Designing a minibinder against a putative restriction endonuclease domain-containing protein from Caulobacteraceae

Target sequence: MTADEFLVWSQQQAESWEFVSGHPVLRHAGSTDLMTGATERHDRIVTNLIADLHQKLRRGPCRVKTADQATAMPTGNIRRPDVTIDCGPPNPDSLSTSVPTVLFEVLSPSTRLIDLVKKTEEYKTLESLKHIVLMEADVVKVMMWTRNAEGWSLEAFETIEAVLPLTGIGVDLSPADAYDGVTLAP

Starting binder sequence: SLEESVEELKDLTEELVKVVKELKEVNKDDGDDADVKRKRFDLKEKAKQIIFLMPHVVKKILKQL

Computed backbone of the complex, before any changes:
């Protein structure tokens, strides 16, 4: 199966699929039992991100995209980050993002952390990418990668009062907004 | 499961060991080569990510005991 054949095939599936090493893989398949949906925490954070960034980015060249828009990787894989900021020209018929500039991953109970580390390294191969944002769902903890002249730098933000400067797209992200209405772990 | 969470911690630790070994190899190069400096920088930052993720796994293990 080719990557292009996968994109057409995956559009016809009820489940969310990624393309890894030439094979379709269920996007939410975890080590625990067979939950195909997101937790309320995960879903709320994704909703908050989309709502906040959509409002901040209107009238500009970038758009917020859900995991239903795939991102083709230089590795030949096809990934579906929880939220993608696409700064490319509109292409209404495309099944994939044009210029993926910021990617967001929200950790779920099914997330294998070694796979997250490997996926992060794969994301860094996207030449258009300026930020990778990794968020824990049950505590205020955000890790932001930023591409700069030295390489990819990592910052951690652990307070509700923090501000994440998404300099690559000219807006700020507030954990207070992203975690709004989320029940956090004690 | 507890076994799966401990396996996760093992996998992260093994990846950190690989990164540290790569960093030792890069540090043998005394030059100011831009590619070497970038590789050293990227390896250090990757190690930080792995370390930042370990508390998440530790909390899962503690909840499962």
């Amino acid at each position: 199966m080719t990557a292009d054949e996968f994109l057409v095939w995956s559009q016809q599936q009820a489940e969310s699929w990624e393309f890894v090493s030439g094979h379709p893989v269920l996007r939410h398949a975890g080590s625990t039992d067979l939950m195909t949906g997101a937790t309320e925490r995960h879903d709320r954070i994704v909703t908050n991100l989309i709502a906040d960034l959509h409002q901040k980015l209107r009238r500009g060249p970038c758009r917020v995209k859900t995991a239903d828009q795939a991102t083709a990787m230089p590795t030949g894989n096809i990934r579906r980050p929880d939220v993608t900021i696409d700064c490319g020209p509109p292409n209404p018929d495309s099944l994939s993002t044009s210029v993926p500039t910021v990617l967001f991953e929200v950790l779920s109970p099914s997330t294998r952390l070694i796979d997250l580390v490997k996926k992060t390294e794969e994301y860094k191969t996207l030449e258009s990418l300026k930020h990778i944002v990794l968020m824990e769902a049950d505590v205020v903890k955000v890790m932001m990668w930023t591409r700069n002249a030295e390489g990819w730098s990592l910052e951690a933000f652990e307070t509700i009062e923090a501000v994440l400067p998404l300099t690559g797209i000219g807006v700020d992200l507030s954990p207070a907004d992203a975690y709004d209405g989320v029940t956090l772990a004690p | 499961s507890l076994e799966e969470s401990v396996e996760e911690l093992k996998d992260l630790t093994e990846e950190l060991v690989k990164v540290v070994k790569e960093l030792k190899e890069v540090n043998k190069d005394d030059g100011d080569d831009a590619d070497v400096k970038r590789k050293r920088f990227d390896l250090k930052e990757k190690a930080k990510q792995i370390i930042f993720l370990m508390p998440h796994v530790v909390k899962k293990i503690l909840k499962q005991l």

All structures and effects described here were predicted computationally, not measured, and real binding may differ.

1. Judged against the reference (the best design so far, here the starting binder), the Glu4Pro variant's predicted hold on the target was neither firmer nor looser. Neither glutamate nor proline made a lasting target contact from this spot near the start of the binder's first helix, where proline is usually easiest to accommodate. The binder's Gln49 lost touch with target Thr120, at no evident cost. The swap was not kept.

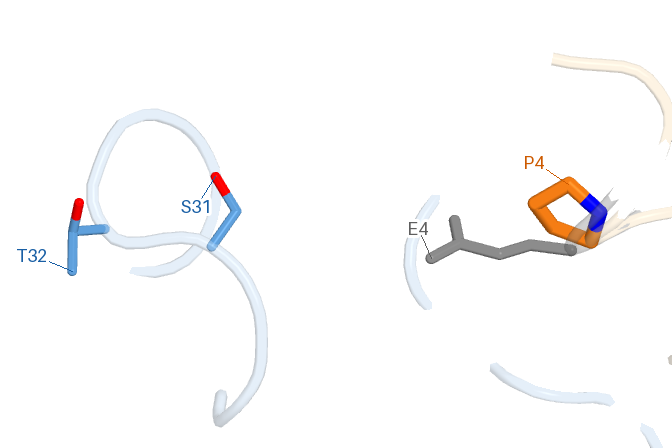
Glu4Pro near target Ser31 and Thr32, with the old side chain in gray, the new one in orange and target residues in blue. Here and below, any dashes link polar atoms that lie close in one sampled model; the text counts only contacts that most of the models share.

2. Following Asp11Met, Glu45Val and Phe52Glu, the modelled complex was about equally stable. In the first helix, Met11 gave up a salt bridge to target Arg112. In the second, Val45 touched target Trp152 but lost the glutamate's hydrogen bond to the Leu154 backbone, a group that binder Lys48 now bonded to. Glu52 traded contacts with target Leu154 and Ala156 for a salt bridge to Lys141, while approaching the like-charged Glu158. Gains and losses may have cancelled, and the reference stood.

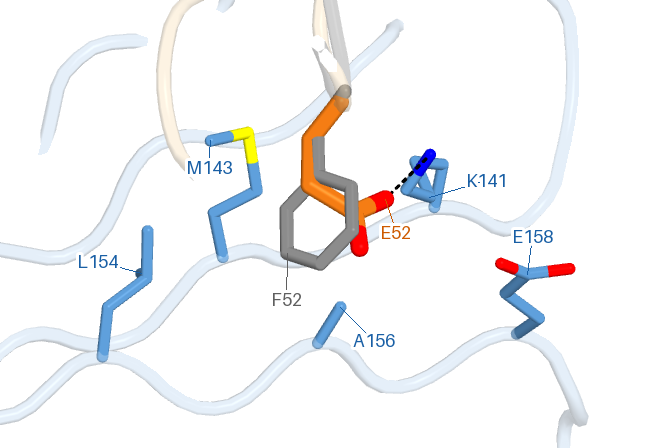
Phe52Glu with target Lys141, Met143, Leu154, Ala156 and Glu158.

3. With Phe41His in place, predicted binding was stronger than for the reference. The phenylalanine, in the second helix, had simply rested against the target from Glu150 to Ser153, where a loop enters a strand. Histidine still touched Glu150 and Gly151 and added hydrogen bonds to the Trp152 backbone and to Ser153. A ring with polar nitrogens probably suited this polar edge better than a hydrocarbon ring did. This variant became the reference.

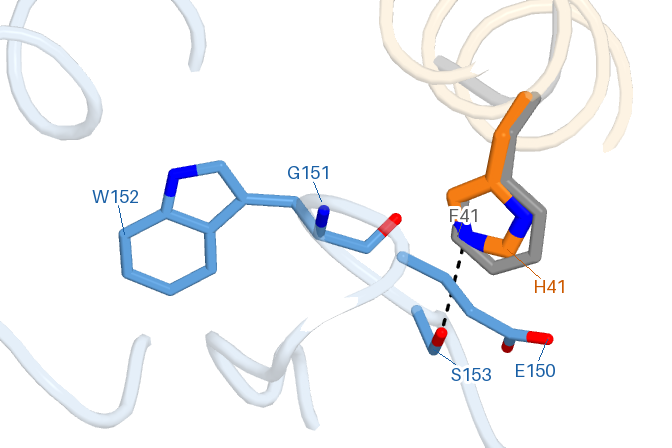
Phe41His with target Glu150, Gly151, Trp152 and Ser153.

4. Glu4His, Glu8Asn and Phe52Leu yielded a binder predicted to grip the target more firmly than the reference. His4 reached target Ser110, giving that position a contact it had lacked. Asn8 kept the glutamate's hydrogen bond to the target's Leu113 backbone and added one to the Thr111 backbone, as an amide that both donates and accepts can do. Leu52 retained a backbone bond to target Lys141 but lost the ring's contacts with Met143, Leu154 and Ala156. Better anchoring of the first helix could explain the gain, though no swap was tested alone. All three were carried forward.

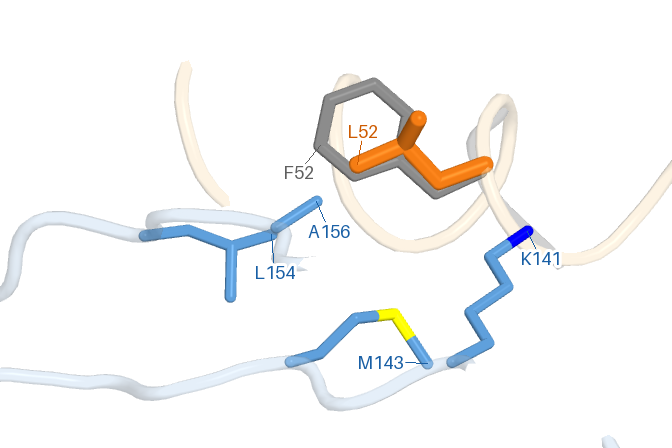
Phe52Leu with target Lys141, Met143, Leu154 and Ala156.

5. With Asp11Arg, Asp42Asn and Gln49Ile, the binder was expected to bind much less tightly. Arg11 replaced the salt bridge to target Arg112 with a close approach of positive charges. Asn42 preserved a hydrogen bond to the target's Trp152 backbone. Ile49, in the second helix, lost the bond to target Thr120 but added hydrophobic contacts with Leu134 and Met143. Charge repulsion was a plausible cause, although the swap at 49 may have shared the blame. The variant was dropped.

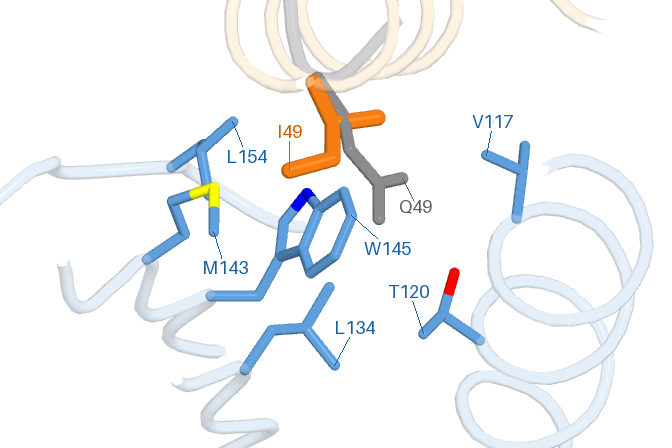
Gln49Ile with target Thr120, Leu134, Met143, Trp145 and Leu154.

6. Against the reference, the variant carrying Asn8Gln, Asp11Asn, Leu12Lys and Gln49Glu had a far looser predicted hold. The longer Gln8 lost the bonds to the target backbone, Asn11 lost the salt bridge, and Lys12 no longer rested on target Leu113. Much of the first helix's attachment was therefore gone. Glu49 also gave up the bond to target Thr120 and placed a negative charge among hydrophobic residues, close to the target's acidic Glu121. Any of these could have hurt, and none was kept.

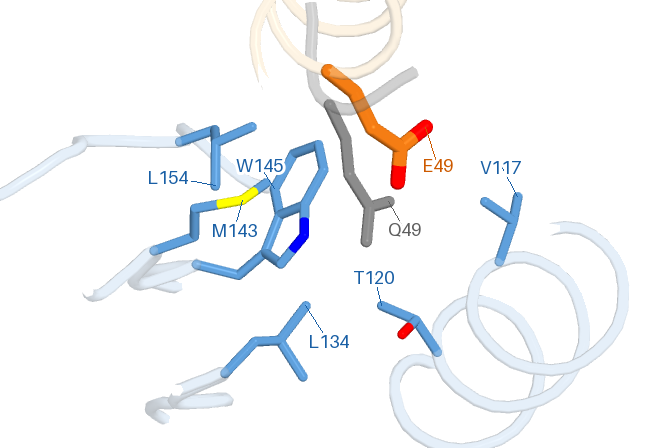
Gln49Glu with target Val117, Thr120, Trp145 and Leu154.

7. Following Glu15Tyr, Gln49His, Ile50Asn and His56Leu, the complex was predicted to be less stable. Tyr15 spread across Ile114, Val117 and Lys118 of the target helix, and His49 touched Thr120 without bonding to it. The polar Asn50 only grazed target Val117, which isoleucine had sat against. Leu56, late in the second helix, could not replace the histidine's hydrogen bonds to target Glu136 and Asp138. These losses apparently outweighed the added surface contact, so the reference remained.

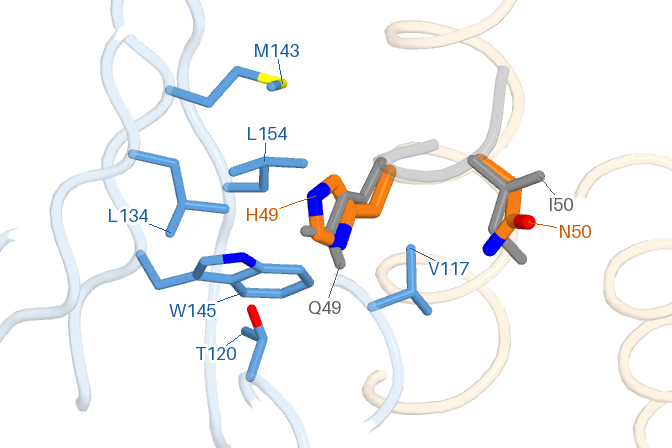
Gln49His and Ile50Asn with target Val117, Thr120, Trp145 and Leu154.

8. With Asn8Leu, Glu45Leu and His56Ile in place, predicted binding was much weaker than for the reference. Each swap put a hydrocarbon side chain where a polar one had made hydrogen bonds. Leu8 lost steady contact altogether. Leu45 lay against target Trp145, Trp152 and Ser153 without bonding to the Leu154 backbone, and Ile56 touched target Leu113 and Glu136 but bonded to nothing. Leaving the target's polar groups without partners was the likely cost. The swaps were discarded.

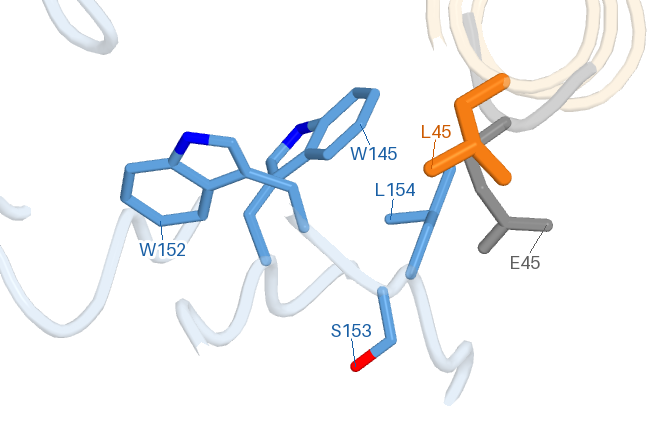
Glu45Leu with target Trp145, Trp152, Ser153 and Leu154.

9. Asp42Ala yielded a binder predicted to grip the target about as firmly as the reference. Alanine removed the second helix's hydrogen bond from this position to the target's Trp152 backbone, and binder Arg38 and His41 lost contact with target Gly151. The aspartate's bond thus seemed dispensable, perhaps because His41 also bonded to that residue's backbone, or because alanine favors a helix. Asp42 was retained.

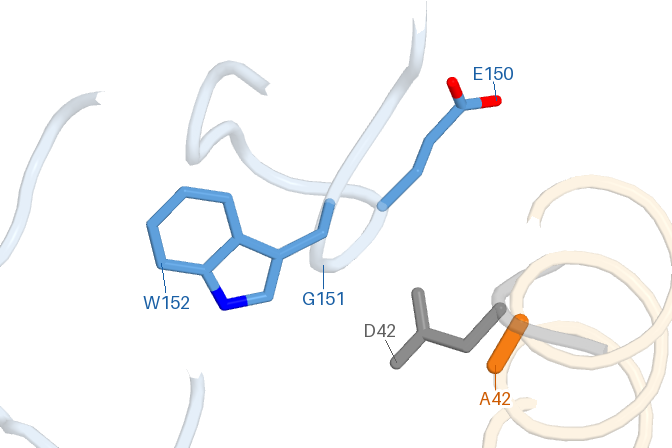
Asp42Ala with target Glu150, Gly151 and Trp152.

10. With Glu15Asp, Asp42Val and Lys60Tyr, the binder was expected to bind less tightly. Asp15 still touched target Ile114, and Tyr60 settled against target Pro109, which lysine had only brushed. Val42 lost the bond to the Trp152 backbone, but so had alanine, without penalty. The contacts therefore did not explain the decline. Aspartate and valine are both relatively poor helix formers, which may have mattered. The reference was unchanged.

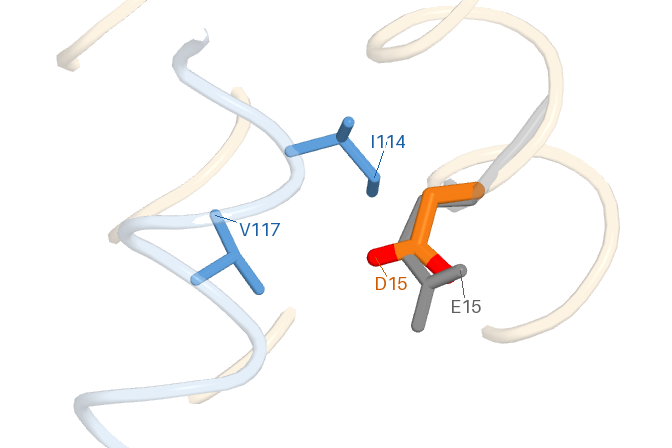
Glu15Asp with target Ile114 and Val117.

11. Compared with the reference, the variant with Arg38Ile, Glu45Asp, Gln49Val and His56Leu had a far looser modelled hold. Ile38 lost contact with target Gly151. The shorter Asp45 formed a salt bridge to target Lys124 and a hydrogen bond to Trp145, but no longer reached the Leu154 backbone. Val49 lost the bond to target Thr120, and Leu56 those to Glu136 and Asp138. Even the unchanged binder His41 lost its bond to Ser153, suggesting that the second helix sat less well along the target's strands. Nothing was carried forward.

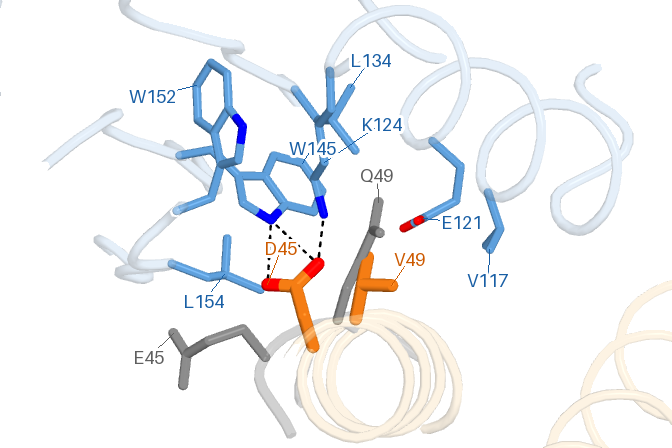
Glu45Asp and Gln49Val with target Val117, Lys124, Trp145 and Leu154.

12. Following Asn8Asp, Arg38His, Asp42Asn and Ile50Met, the predicted complex was about as stable as before. Asp8 still bonded to the target backbone, now at Leu113 and Ile114, where the start of a helix offers free NH groups. His38 bonded to the target's Ala149 backbone, Asn42 kept the bond to Trp152, and Met50 took over the contact with Val117. Each replacement found a comparable role, which probably explained the tie. The reference stayed.

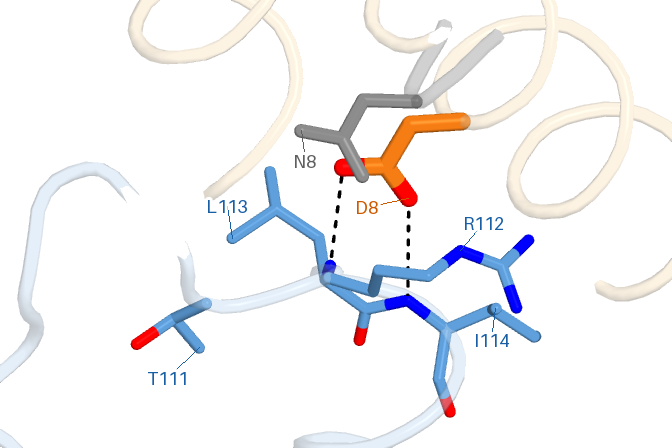
Asn8Asp with target Thr111, Arg112, Leu113 and Ile114.

13. With Glu45Gln, Lys46Tyr, Gln49Met and His56Ser in place, predicted binding was stronger than for the reference. Gln45 kept the bond to the target's Leu154 backbone without carrying a charge. Tyr46 extended the lysine's contact with target Glu121 to Val117 and bonded to Lys118. Met49 gave up the bond to target Thr120 but lay among Leu116, Val117, Thr120, Leu134, Trp145 and Leu154. Its long, flexible chain may have fitted this groove between helix and strands better than branched isoleucine or valine. Ser56 preserved a bond to target Glu136, and binder Glu15 gained a salt bridge to Lys118. The credit could not be divided, and all four swaps entered the reference.

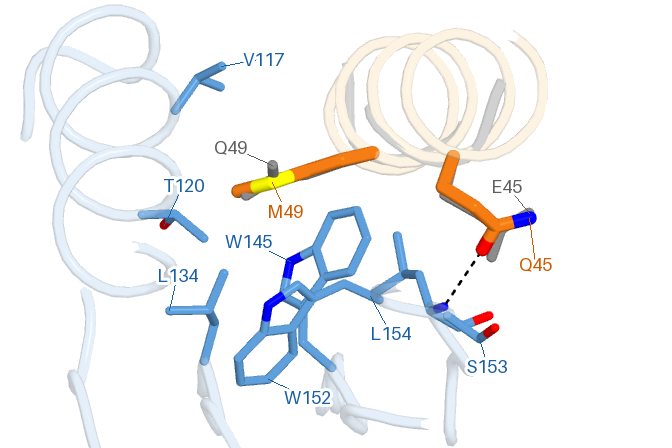
Gln49Met and Glu45Gln with target Val117, Thr120, Leu134, Trp145, Ser153 and Leu154.

14. Glu15Phe, Leu53Tyr and Ser56Thr yielded a binder predicted to grip the target much less firmly than the reference. Phe15 exchanged the target Lys118 salt bridge and Ile114 contact for a contact with Val117. The bulkier Tyr53 left target Met143, lying against Leu113 and bonding to the Thr111 backbone. Thr56 bonded to both Glu136 and Lys141 of the target. Binder His4 lost its bonds to the Pro109 and Thr111 backbone, so the tyrosine may have disturbed the first helix's seating. The variant was set aside.

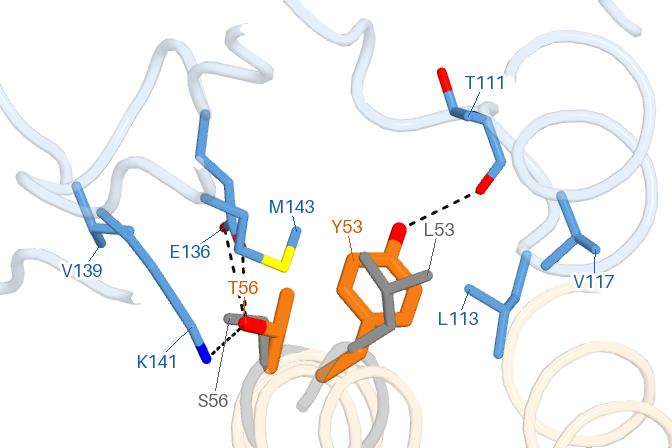
Leu53Tyr and Ser56Thr with target Thr111, Leu113, Glu136, Lys141 and Met143.

15. With Val58Ala, the binder was expected to bind just as tightly. Neither side chain made steady contact with the target from this position late in the second helix, so the tie was unsurprising. The swap was not adopted.

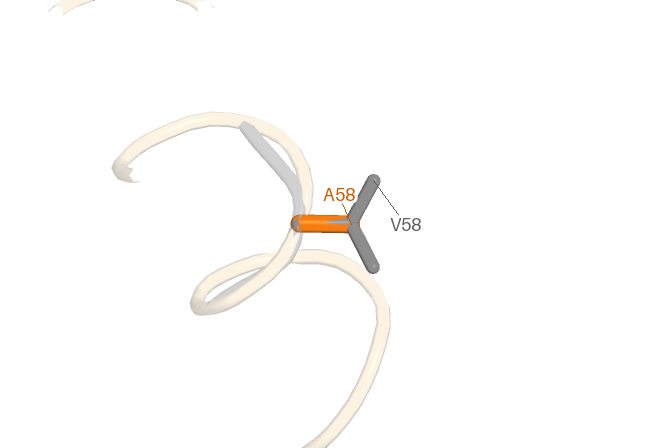
Val58Ala, with no target residue close enough to be drawn.

The best design overall was variant 13, which combined Glu4His, Glu8Asn, Phe41His, Glu45Gln, Lys46Tyr, Gln49Met, Phe52Leu and His56Ser. It was predicted to bind far better than the starting binder, and its interface was modelled with confidence.

Final binder sequence: SLEHSVENLKDLTEELVKVVKELKEVNKDDGDDADVKRKRHDLKQYAKMIILLMPSVVKKILKQL

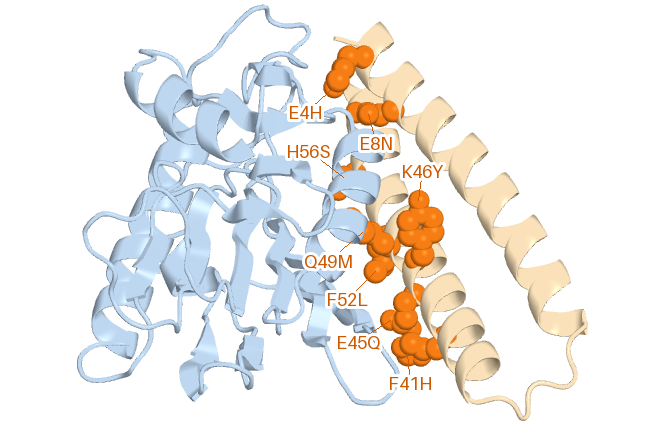
The whole final complex, with the target in pale blue, the binder in pale orange and side chains that differ from the start as orange spheres.

For this target, the predictions favored a hydrophobic center bordered by hydrogen bonds. At the center, the binder's Met49 occupied the groove, a hydrophobic residue at 50 met target Val117, and Leu52 and Leu53 rested on Met143, with Tyr46 alongside on the target helix. In the binder's first helix, they favored histidine at 4 and a short polar residue at 8 for the target backbone, leucine at 12 against Leu113, and acids at 11 and 15 facing Arg112 and Lys118. Along the second, they favored histidine at 41, glutamine or glutamate at 45 to reach the Leu154 backbone, and a hydrogen bond donor at 56 for Glu136. Only His41 was shown to help on its own, while binder positions 42 and 58 tolerated alanine.

The features to avoid were inferred from variants with several swaps, so each remained a suspect only. They were like charges facing target Arg112 or Glu121, hydrocarbon side chains at binder positions 8 and 56, branched residues at 49, polar ones at 12 and 50, and aromatic rings at 15 and 53.